Designing a minibinder against a DUF1871 protein

The target is a DUF1871 domain-containing protein from an unclassified Geomicrobium.

Target sequence: MTQTIEIAVKKIIDEWDPQLLLLGGAPLDEYDVEIKQIIVQLEKTSDANHLANRIKQIFDESFSDDHDWNACVRVAHIIWQERSSNH

Starting binder: QLSEEEKKYALAADLIEEAVRNGMSANEIVKYVLSKSPALKEFAAHLYYLYRRLRRKGASDSELVEAALRFAKRLREEGDPDFWEWADSLQ

The structures and changes in binding described here are all predicted, and none is measured.

The first variant, L11A, shortens a leucine in the binder's first helix that has no steady contact with the target. With this swap, the binder is predicted to bind about as well as the starting design, which remains the incumbent. Ala11 makes no lasting contact either.

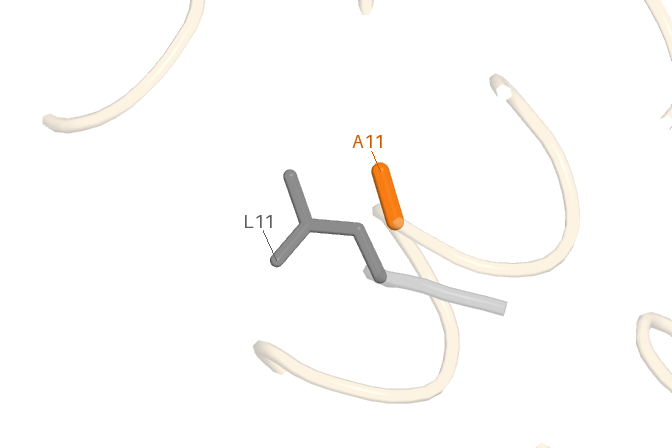
L11A, with the old side chain gray and the new one orange; target residues, blue in close-ups, are too distant to appear. Dashes in these pictures mark polar contacts in a single prediction; some don't hold up in repeat predictions, and the text doesn't count them.

Y48F, Y49F and R52E all fall in helix 3. Tyr48 rests against target Gln19 and Leu20, and Tyr49 against Leu21 and Ala26, while Arg52 forms salt bridges with target Glu30 and Glu34 and lies against Phe63. In predicted binding, the trio is a large step backward. No reliable complex emerges. A glutamate facing acidic residues could be repelled, though the lost tyrosine hydroxyls may also matter.

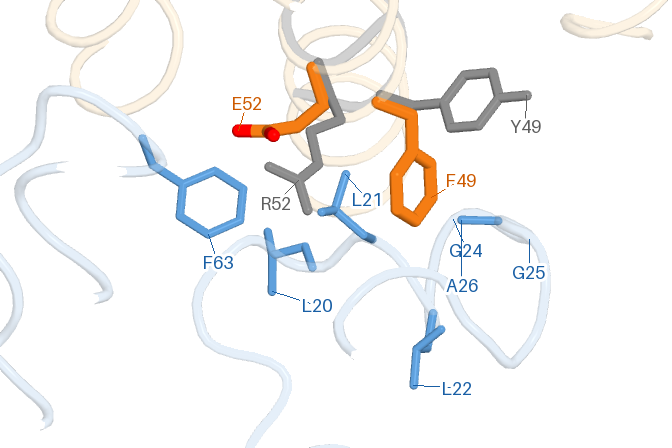
Y49F and R52E, overlaid on the earlier pose, near target Leu21, Ala26 and Phe63.

R52Q alone replaces that arginine, which also hydrogen-bonds to the backbone of target Glu30. In this model, the swap appears to leave the binder worse at binding. Its placement becomes uncertain, perhaps because neutral glutamine can neither form the salt bridges nor cover target Phe63 as well.

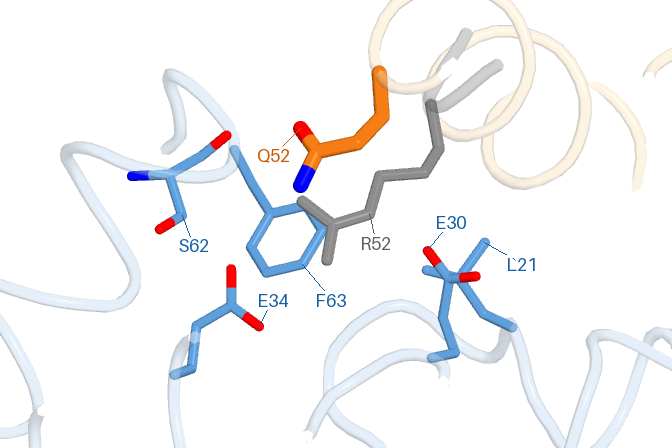
R52Q beside target Glu30, Glu34 and Phe63.

Y48N removes the ring lying against target Gln19 and Leu20. The computed interaction is strengthened, and this variant becomes the incumbent. Asn48 hydrogen-bonds to both the backbone and side chain of target Gln19, although binder Arg56 loses its salt bridge to target Glu30. A short amide seems to suit this loop's polar groups better than a bulky ring.

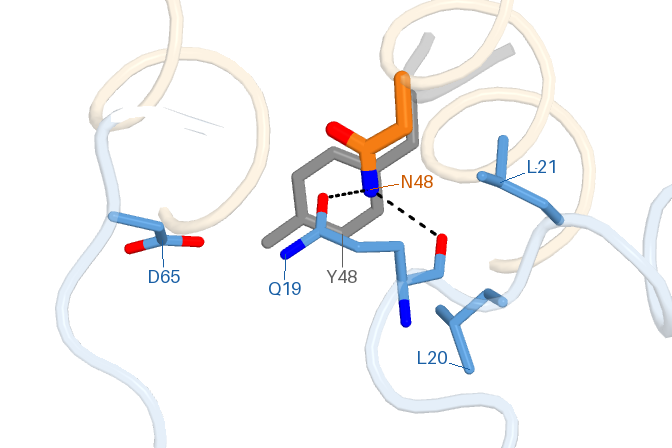
Y48N beside target Gln19 and Leu20.

Q1S changes the binder's N-terminal residue, which does not engage the target. Make this swap and predicted binding stays about level, so the incumbent stands. Ser1 is likewise uninvolved.

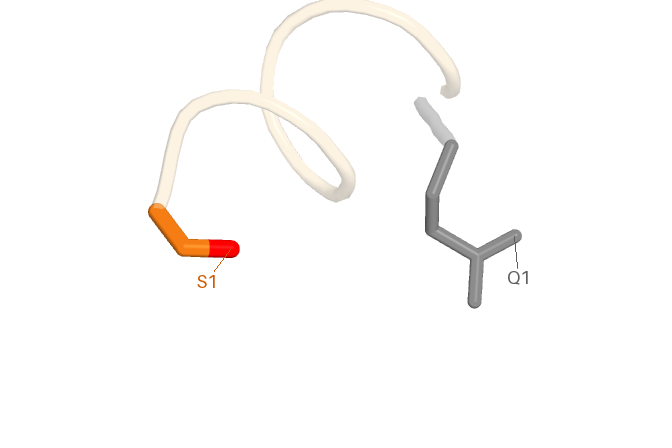
Q1S, with the old binder overlaid on the new pose and no target residue close enough to draw.

W84F alters helix 5, where Trp84 lies across target Gly24, Gly25 and Ala26. For modelled binding, it is a large improvement, and it is carried forward. Phe84 keeps the contact with Gly25 and Ala26 but leaves Gly24. These small target residues expose their backbone, and the smaller ring may settle against it more comfortably.

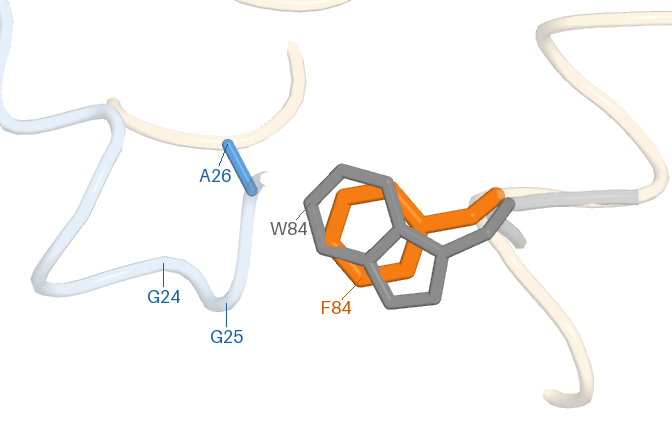
W84F beside target Gly24, Gly25 and Ala26.

H46Y, Y49L and R52N come together in helix 3. His46 hydrogen-bonds to the backbone of target Gly24, Tyr49 touches Ala26, and Arg52 engages Glu30, Glu34 and Phe63. The model suggests a binder that is far worse than the incumbent. Tyr46 only grazes Gly24, Leu49 meets Leu21 and Ala26, and Asn52 touches Leu21 and hydrogen-bonds to Glu30. Binder Arg53 and Arg55 also lose bonds to the target, so the cost may be spread along the helix.

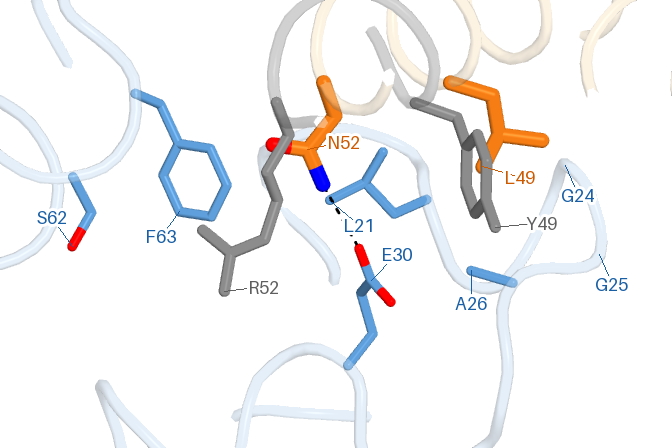
R52N and Y49L near target Leu21, Ala26, Glu30 and Phe63.

K31R and L34F, in helix 2, arrive with R53K in helix 3. Lys31 pairs with target Asp65, Leu34 rests on Leu20, and Arg53 pairs with Glu30. The predicted interaction is greatly weakened. Arg31 and Phe34 keep their predecessors' partners, but Lys53 loses hold of Glu30. That lost salt bridge is a plausible cause, though the swaps cannot be separated.

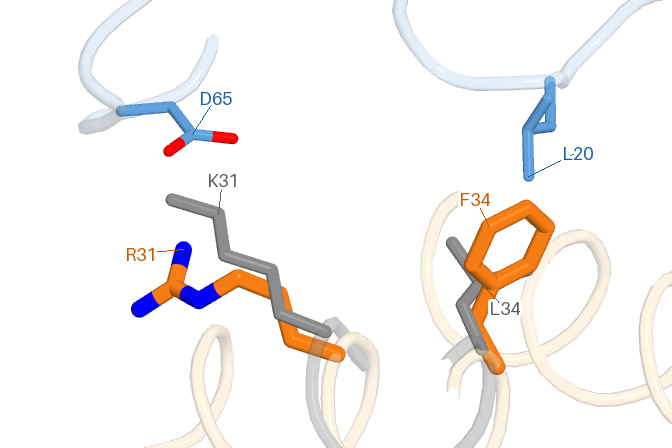
K31R and L34F beside target Asp65 and Leu20.

L34T, Y49E and R53I replace side chains that meet target Leu20, Ala26 and Glu30, respectively. Put these in and the binder is expected to be much weaker. The model cannot place it with confidence. Less nonpolar surface and a more negative charge near target Glu30 could both contribute.

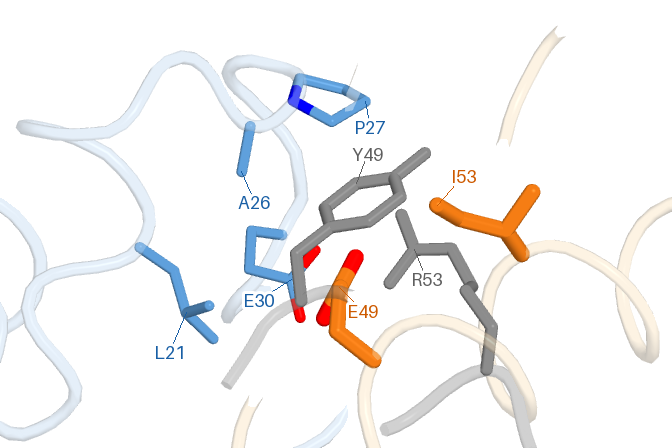
Y49E and R53I near target Ala26, Pro27 and Glu30.

R53V changes only the arginine paired with target Glu30. In predicted binding, it is a step back from the incumbent. Val53 makes no steady contact, and added packing by binder His46, Tyr49 and Phe84 apparently cannot replace the salt bridge.

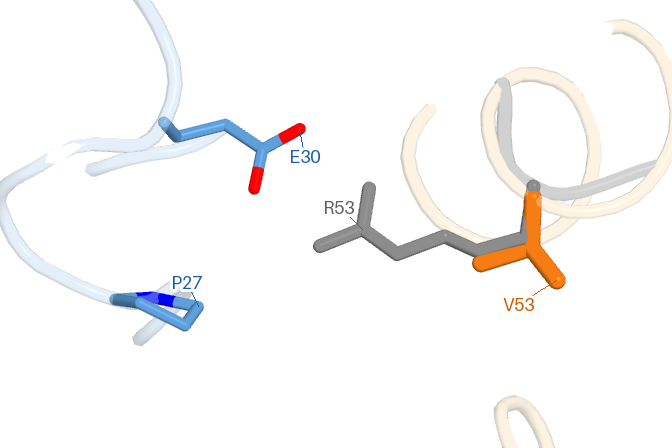
R53V near target Pro27 and Glu30.

R53S puts a small polar residue in place of the same partner of target Glu30. In the model, this leaves the binder less able to bind. Ser53 does not engage the target, and binder Arg55 loses its backbone bond to target Phe63. Binder Arg56 pairs with Glu30 instead, but seems an inadequate substitute.

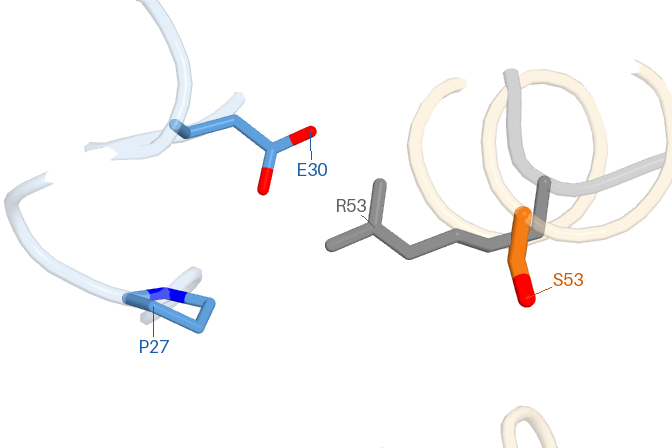
R53S near target Pro27 and Glu30.

Y49K, R52Y and R56H alter the binder's contacts with target Ala26, with the Glu30, Glu34 and Phe63 patch, and marginally with Val33. The computed interaction is much weaker. No dependable pose is found, so the cause is unclear, although two residues with close target contacts change character at once.

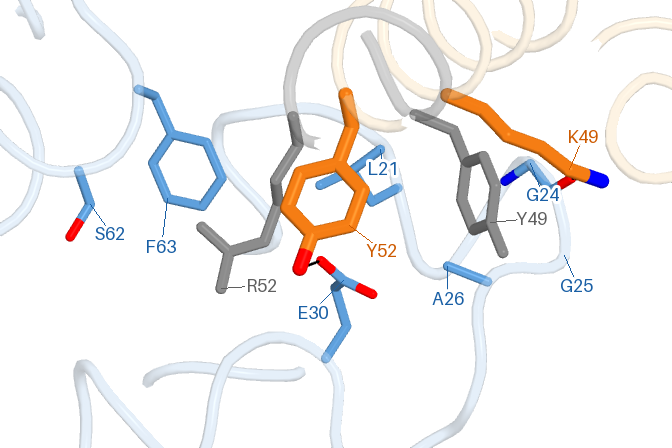
R52Y and Y49K near target Ala26, Glu30 and Phe63.

K31H, A45L and R55N span helices 2 and 3. Lys31 pairs with target Asp65, Ala45 touches Leu20, and Arg55 hydrogen-bonds to the Phe63 backbone while resting on Ser64. Swap these in and the predicted binder ends up far weaker. Its position is unresolved. Leu45 may crowd the target loop, and the other swaps may cost polar bonds.

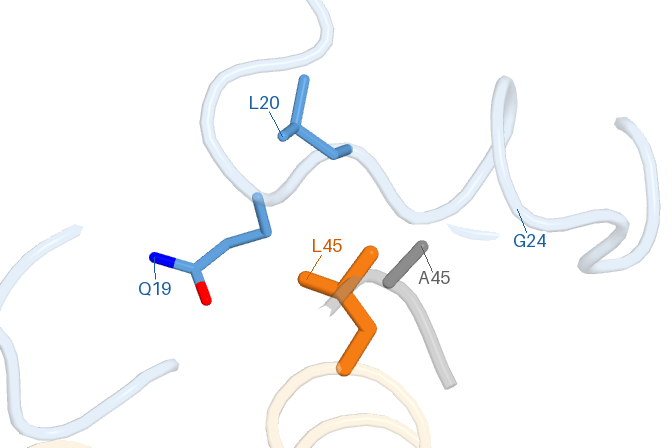
A45L near target Gln19, Leu20 and Gly24.

R55H alone replaces the arginine that reaches target Phe63 and Ser64. For modelled binding, this is a setback. His55 hydrogen-bonds to Ser64 but loses the Phe63 backbone, suggesting that arginine's reach matters.

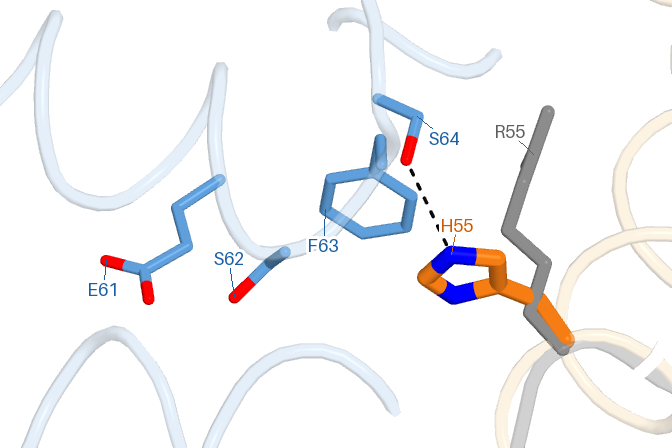
R55H beside target Phe63 and Ser64.

R53A trims the partner of target Glu30 to a methyl group. The binder appears, in the model, to bind less well. Ala53 has no steady contact, and binder Arg56 again takes up Glu30. Since alanine favors helices and still fares like valine and serine, the missing salt bridge is the likeliest common cause.

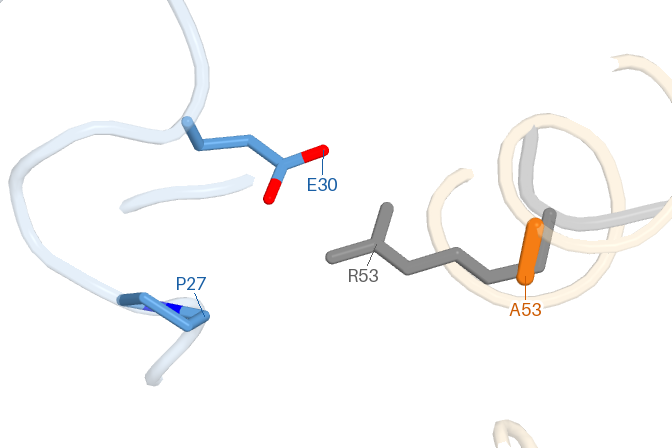
R53A near target Pro27 and Glu30.

S25T changes a binder loop residue with no regular target contact. It comes with A45G and H46K, where Ala45 touches target Leu20 and His46 bonds to the Gly24 backbone. The predicted interaction is strengthened, and all three swaps enter the incumbent. Thr25 stays uninvolved, Gly45 brushes target Gln19, Leu20 and Leu21, and Lys46 skims Gly24. Binder Asn48 and Tyr49 gain packing against target Gln19 and Glu30, respectively, while Arg52 loses its backbone bond. Glycine may let the helix sit closer, but no single swap can be credited.

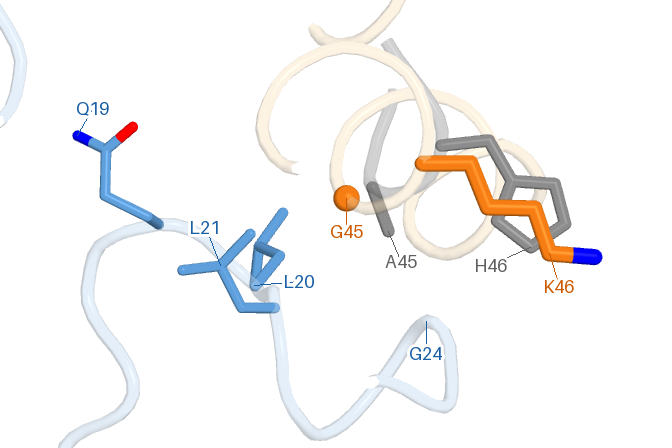
A45G and H46K near target Gln19, Leu20, Leu21 and Gly24.

Q1S now returns on the new incumbent, where Gln1 still has no target partner. Swap it in and the binder is expected to bind much as before. Ser1 gains no contact and is not kept.

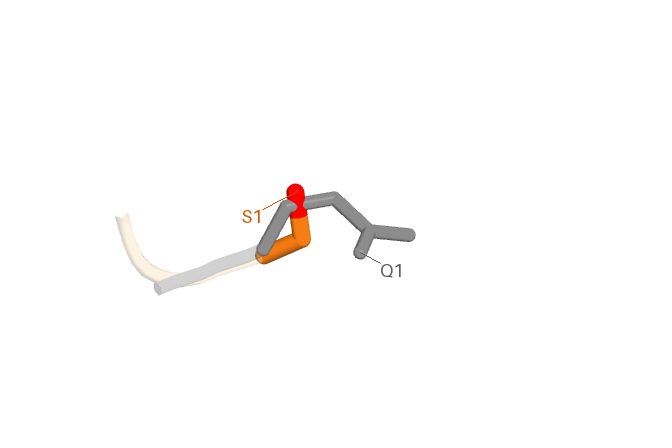
Q1S, with no target residue near enough to show.

E42V, K46Q and R52H lie along helix 3. Glu42 lightly touches target Leu23 and Gly24, Lys46 skims Gly24, and Arg52 engages Glu30, Glu34 and Phe63. In predicted binding, the set is neither a gain nor a loss, so the incumbent stays. Val42 settles against Leu23, Gln46 grazes Gly24, and His52 keeps the Phe63 contact without the salt bridges. Packing gained by Val42 and by binder Phe84 may offset that loss, so arginine at 52 is not essential in every setting.

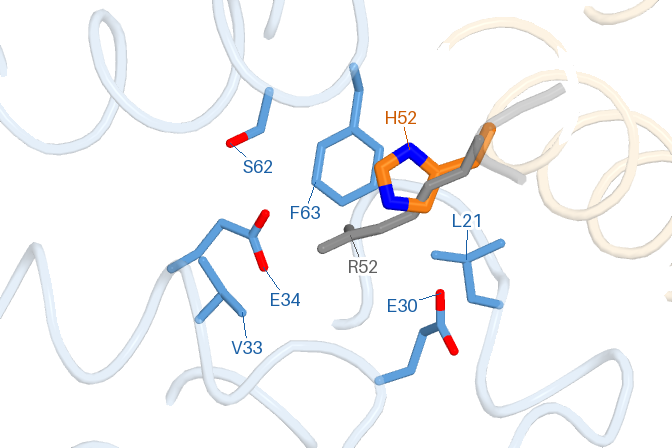
R52H beside target Glu30, Glu34 and Phe63.

K46T replaces the lysine that skims target Gly24. In this model, it appears to leave the binder worse at binding. Thr46 hydrogen-bonds to the Gly24 backbone and other contacts appear, while binder Asn48 loses its packing on target Gln19. The contacts do not readily explain the decline.

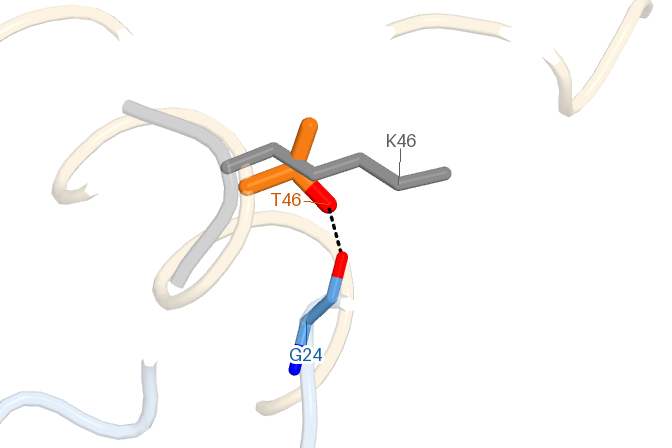
K46T beside target Gly24.

The best design overall carries S25T, A45G, H46K, Y48N and W84F. It is predicted to bind far better than the start, with a confidently modelled interface.

Final binder: QLSEEEKKYALAADLIEEAVRNGMTANEIVKYVLSKSPALKEFAGKLNYLYRRLRRKGASDSELVEAALRFAKRLREEGDPDFFEWADSLQ

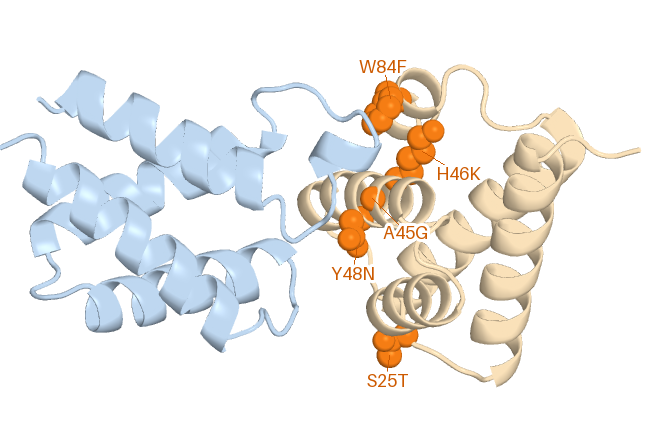
The final complex, with the target pale blue, the binder pale orange and the changed side chains as orange spheres.

The predictions favor a binder that fits compactly against the target's stretch from Gln19 to Ala26. That means asparagine at binder position 48 to bond with target Gln19, phenylalanine rather than tryptophan at 84 over Gly25 and Ala26, and probably a very small residue at 45. Binder Leu34 and Lys41 cover target Leu20, and Tyr49 lies against Ala26 and Glu30, though none of these was changed alone.

Elsewhere, the predictions favor long, positively charged side chains. Binder Arg53 pairs with target Glu30, Arg52 with Glu30 and Glu34, and Lys31 with Asp65, while Arg55 and Asn27 bond to the backbone of target Phe63 and Ser64, respectively. They disfavor small neutral residues at binder position 53, glutamine at 52, histidine at 55 and threonine at 46, and probably also added negative charge facing the target's glutamates.